Student: The target is profilin from Trichomonas vaginalis: MSWSDQLVQLKTESTGCAIITQQGALCAKEGTWKATQDELLKYITYFTEPSPALSGLYYGGEKYICNQANTEMVFAMKGKQAVVLQKTKTLIIAGFTDGQFHPAALSASVGKVAQYLTSSNL

The starting minibinder is: MTDEEIFEKLAVLMRKDLREIRRSGDERARRRKMRVLRRLARESARNENISEETRRALEALANA

However plausible they seem, the structures and binding effects discussed here are computed, not measured.

The first candidate carries I6V. What happens?

Tutor: I6, in the binder's first helix, rests against the target's T21 and T90. The edit is predicted to be harmless. Valine keeps T90 and trades T21 for the target's L91, so a smaller branched side chain seems adequate. The parent sequence, our best design so far, changes only with an improvement, so I6 stays.

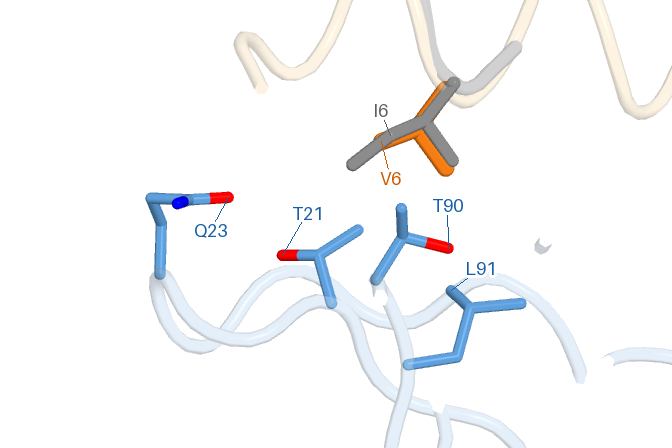
Binder edit I6V beside target T21, Q23, T90 and L91, with the old side chain gray, the new one orange and target residues blue. Only one of the repeated predictions is pictured each time, with dashes for its possible hydrogen bonds; the discussion ignores those that don't recur across predictions.

Student: What about L10F, a turn along that helix?

Tutor: L10 touches the target's L122. Predictions rate the swap as neutral, and leucine stays. The ring reaches target W3 and C27 as well as L122, but other contacts go, including binder L13 with target Y116. The gains and losses may cancel.

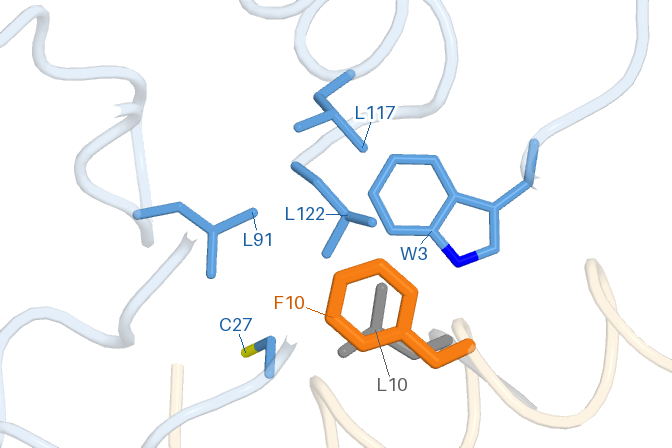
L10F among target W3, C27, L91, L117 and L122.

Student: How does R39Y fare, in the second helix?

Tutor: R39 forms a salt bridge with target E30 but lies near the positive charge of target K11. Tyrosine is predicted to be harmful. Its placement is uncertain, so losing the salt bridge is only a possible explanation.

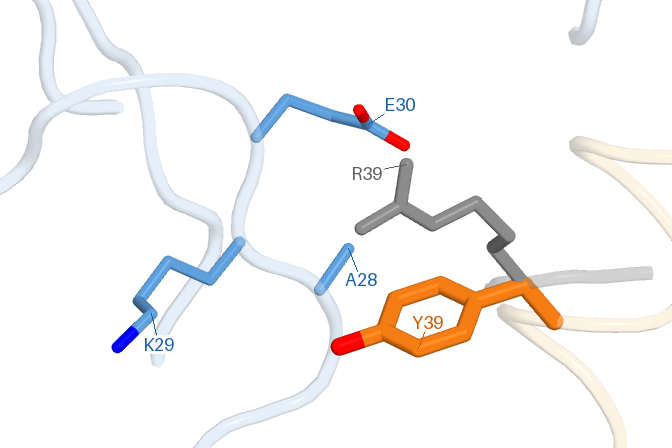
R39Y near target A28, K29 and E30.

Student: And E20Q, in the first helix?

Tutor: E20 only grazes the target's S2. This edit is expected to make no real difference and is not kept. Glutamine grazes S2 too, suggesting that the charge matters little at this edge.

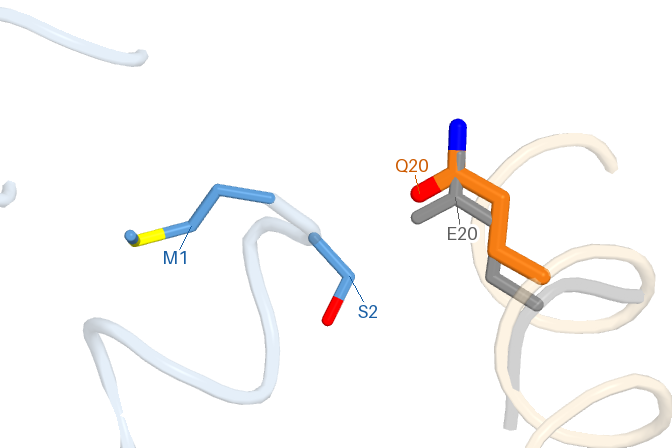
E20Q beside target M1 and S2.

Student: What does R39N do?

Tutor: It again removes the arginine that pairs with target E30 close to K11. It is predicted to be helpful, and N39 enters the parent sequence. Asparagine hydrogen-bonds to target E30 and the backbone of K29. Its short, neutral amide probably preserves polar pairing while avoiding repulsion from K11.

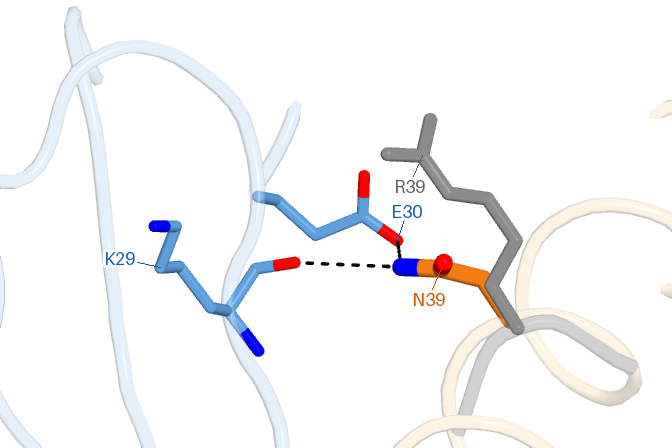
R39N with target K29 and E30.

Student: Suppose that new residue becomes leucine, N39L?

Tutor: That replaces the amide bonded to target K29 and E30, and the predicted effect is harmful. Leucine merely brushes E30. It is similar in size, but its side chain cannot hydrogen-bond. Together with the tyrosine result, this suggests a need for polar groups in the right place.

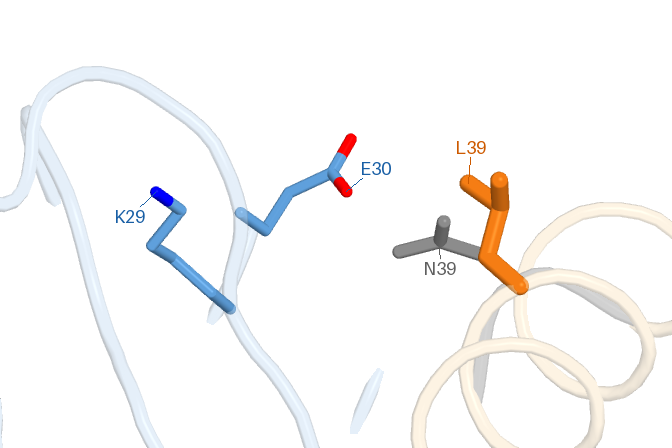
N39L with target K29 and E30.

Student: What about K33G, also in the second helix?

Tutor: K33 lies against target S4 and makes a salt bridge with D5. The edit is computed to be harmful. Glycine hardly reaches target S4 and V8, and binder L13 and M14 lose touch with target W3, although binder D17 gains contact there. The lost charge pair and glycine's poor helix propensity could both contribute.

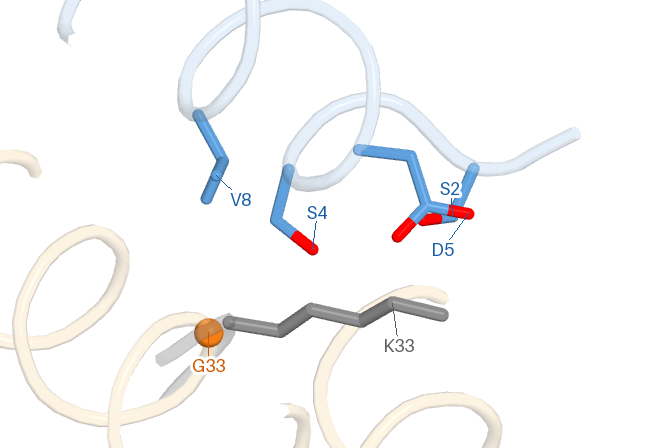
K33G near target S2, S4, D5 and V8.

Student: The next candidate has N47A, in a binder loop. How does it do?

Tutor: N47 makes only glancing contact with target A25. Alanine is predicted to be very helpful and joins the parent sequence. It has no stable target contact itself, but binder D3 now hydrogen-bonds to target T21 and sits against T21 and Q23. The binder may settle differently, though the local contacts do not explain so large a gain.

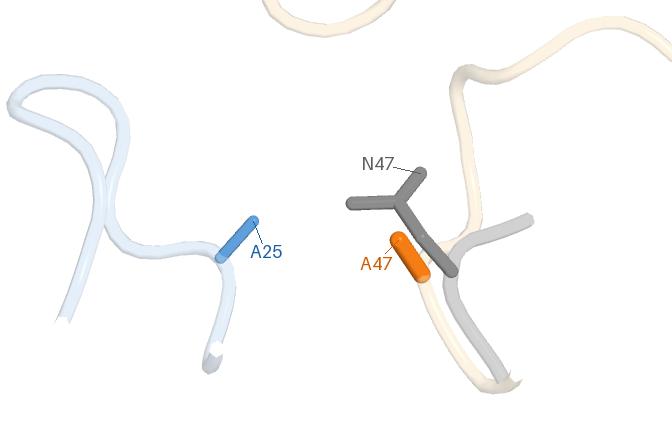
N47A beside target A25.

Student: What does L10F do in this parent sequence?

Tutor: Here L10 touches target W3, C27 and L122. The edit is predicted to be very harmful. Phenylalanine keeps C27 and L122 but exchanges W3 for target L91. Earlier the ring added contacts that leucine lacked. Now leucine already makes them, so the extra bulk may only disturb the fit.

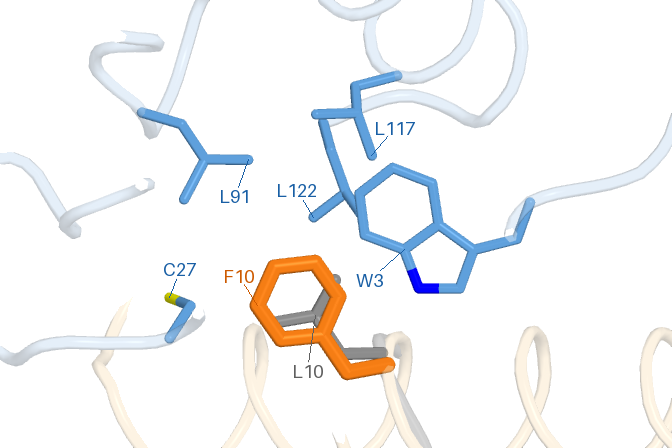
L10F among target W3, C27, L91, L117 and L122.

Student: And R32F, in the second helix?

Tutor: R32 leans on the target's V8. The prediction is that phenylalanine is harmful, even though it touches target K11 and T12 as well as V8. The contacts do not account for this. Perhaps the position is exposed enough to favor a charged side chain.

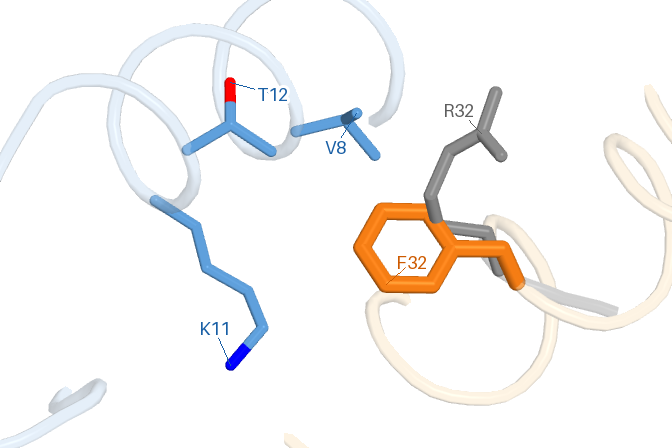
R32F with target V8, K11 and T12.

Student: What if F7Y adds a hydroxyl in the first helix?

Tutor: F7 nestles against target T21, A25 and C27. Tyrosine is expected to be strongly harmful. It keeps T21 and C27 but loses A25, and binder D3 loses its hold on target T21 and Q23, despite some gains elsewhere. The hydroxyl may be hard to accommodate, shifting this end of the helix.

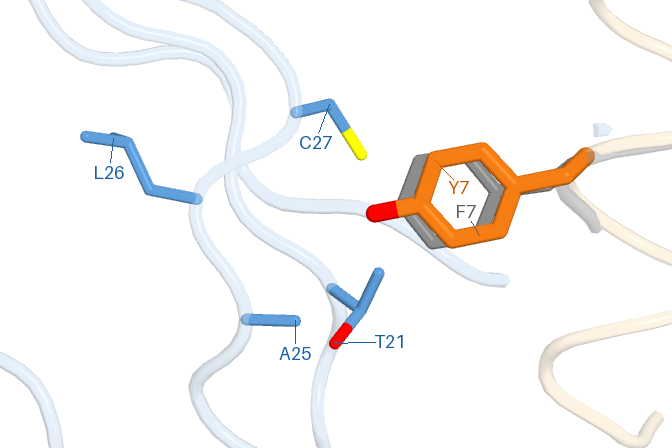
F7Y beside target T21, A25, L26 and C27.

Student: And F7L at the same position?

Tutor: This removes the ring that meets target T21, A25 and C27. It too is predicted to be harmful, though less severely. Leucine only skims C27. It seems too small for a site where tyrosine is too long or too polar, so F7 stays.

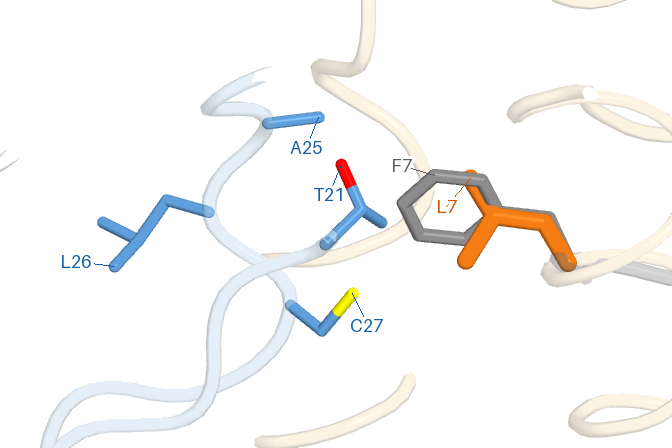
F7L beside target T21, A25, L26 and C27.

Student: How about S44Y, in the second helix?

Tutor: S44 hydrogen-bonds to the backbone of target C27. The edit comes out as very harmful in the predictions. Tyrosine has no reliable modelled position, but such a large ring probably cannot reproduce serine's close approach to the backbone.

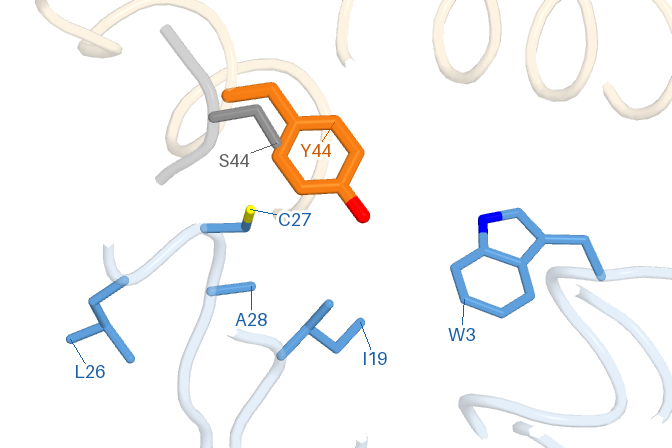
S44Y near target W3, I19, L26, C27 and A28.

Student: What happens with L10I?

Tutor: L10 still contacts target W3, C27 and L122. Isoleucine is predicted to be harmless, leaving the parent sequence as it is. It retains W3 and C27 while giving up L122, which suggests that a leucine-sized hydrophobic side chain has some freedom of shape here.

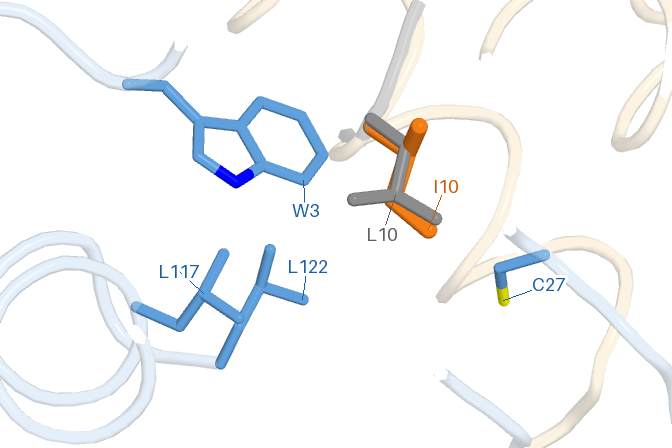
L10I among target W3, C27, L117 and L122.

Student: And the candidate with L40M?

Tutor: L40, in the second helix, sits against target W3, L7 and A28. Methionine is predicted to be helpful and is carried forward. It keeps those partners and adds target C27, perhaps because an unbranched, flexible chain follows this nonpolar surface better. Nearby contacts also shift: binder L13 gains target Y116, while binder L10 loses W3.

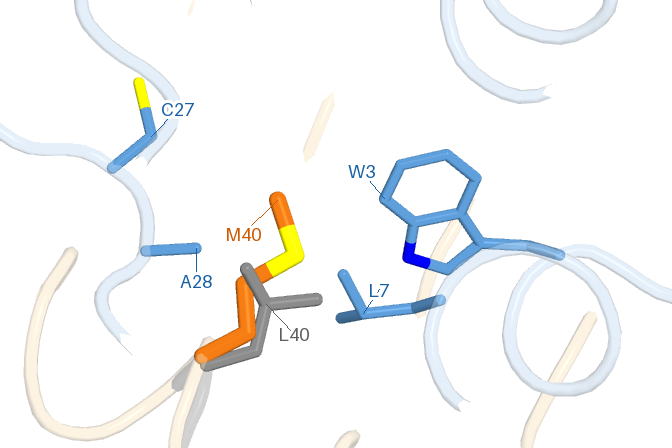
L40M with target W3, L7, C27 and A28.

Student: What about E43G, a turn further on?

Tutor: E43 rests on the target's A28. Glycine is expected to be harmful, so E43 remains. G43 scarcely meets target L26 and C27, and the binder's M1, L10 and L13 lose target Q23, L122 and Y116, respectively. Removing the side chain and loosening the helix may unsettle the wider interface.

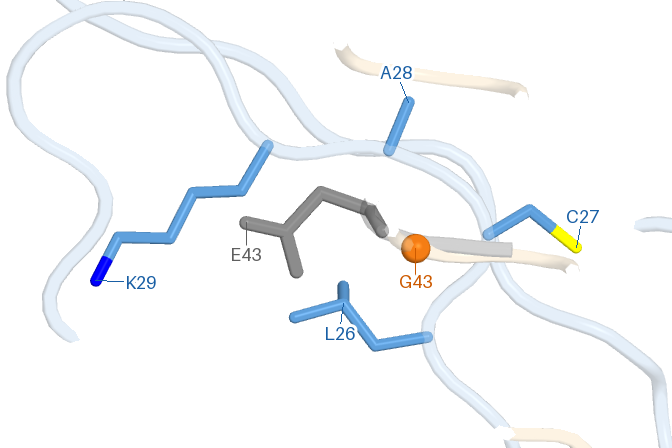
E43G near target L26, C27, A28 and K29.

Student: Which candidate ranks best overall?

Tutor: The one combining R39N, L40M and N47A, which is predicted to be far better than the start and has a confidently modelled interface. Its sequence is: MTDEEIFEKLAVLMRKDLREIRRSGDERARRRKMRVLRNMARESARAENISEETRRALEALANA

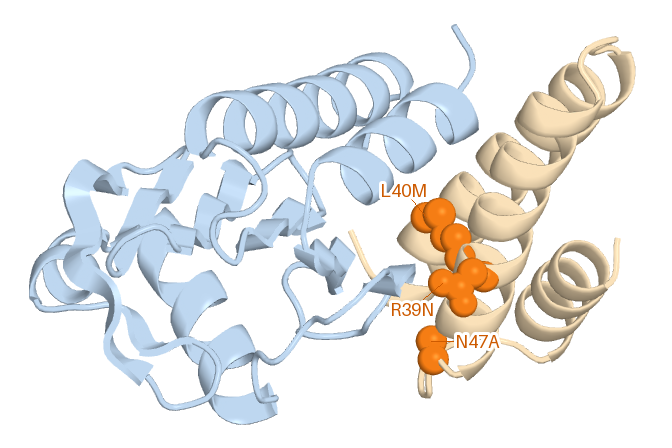
The whole final complex, with the target pale blue, the binder pale orange and the side chains that differ from the start as orange spheres.

Student: So what does this target want from a binder?

Tutor: The predictions favor a closely fitted nonpolar center. That means phenylalanine at binder position 7 against target T21, A25 and C27, leucine or isoleucine at 10 beside C27, and methionine at 40 across target W3, L7, C27 and A28. Position 6 accepts isoleucine or valine.

Around that center, they favor asparagine at 39 for target K29 and E30, serine at 44 for the target's C27 backbone, lysine at 33 opposite target D5, and alanine at loop position 47. Binder D3 and D17 also form modelled hydrogen bonds, though no edit tests them.

They argue against glycine at helix positions 33 and 43, tyrosine or leucine at 7 and 39, tyrosine at 44 and phenylalanine at 32. Phenylalanine at 10 is also disfavored once N39 and A47 are present, so an edit tolerated in one parent sequence needs checking again in another.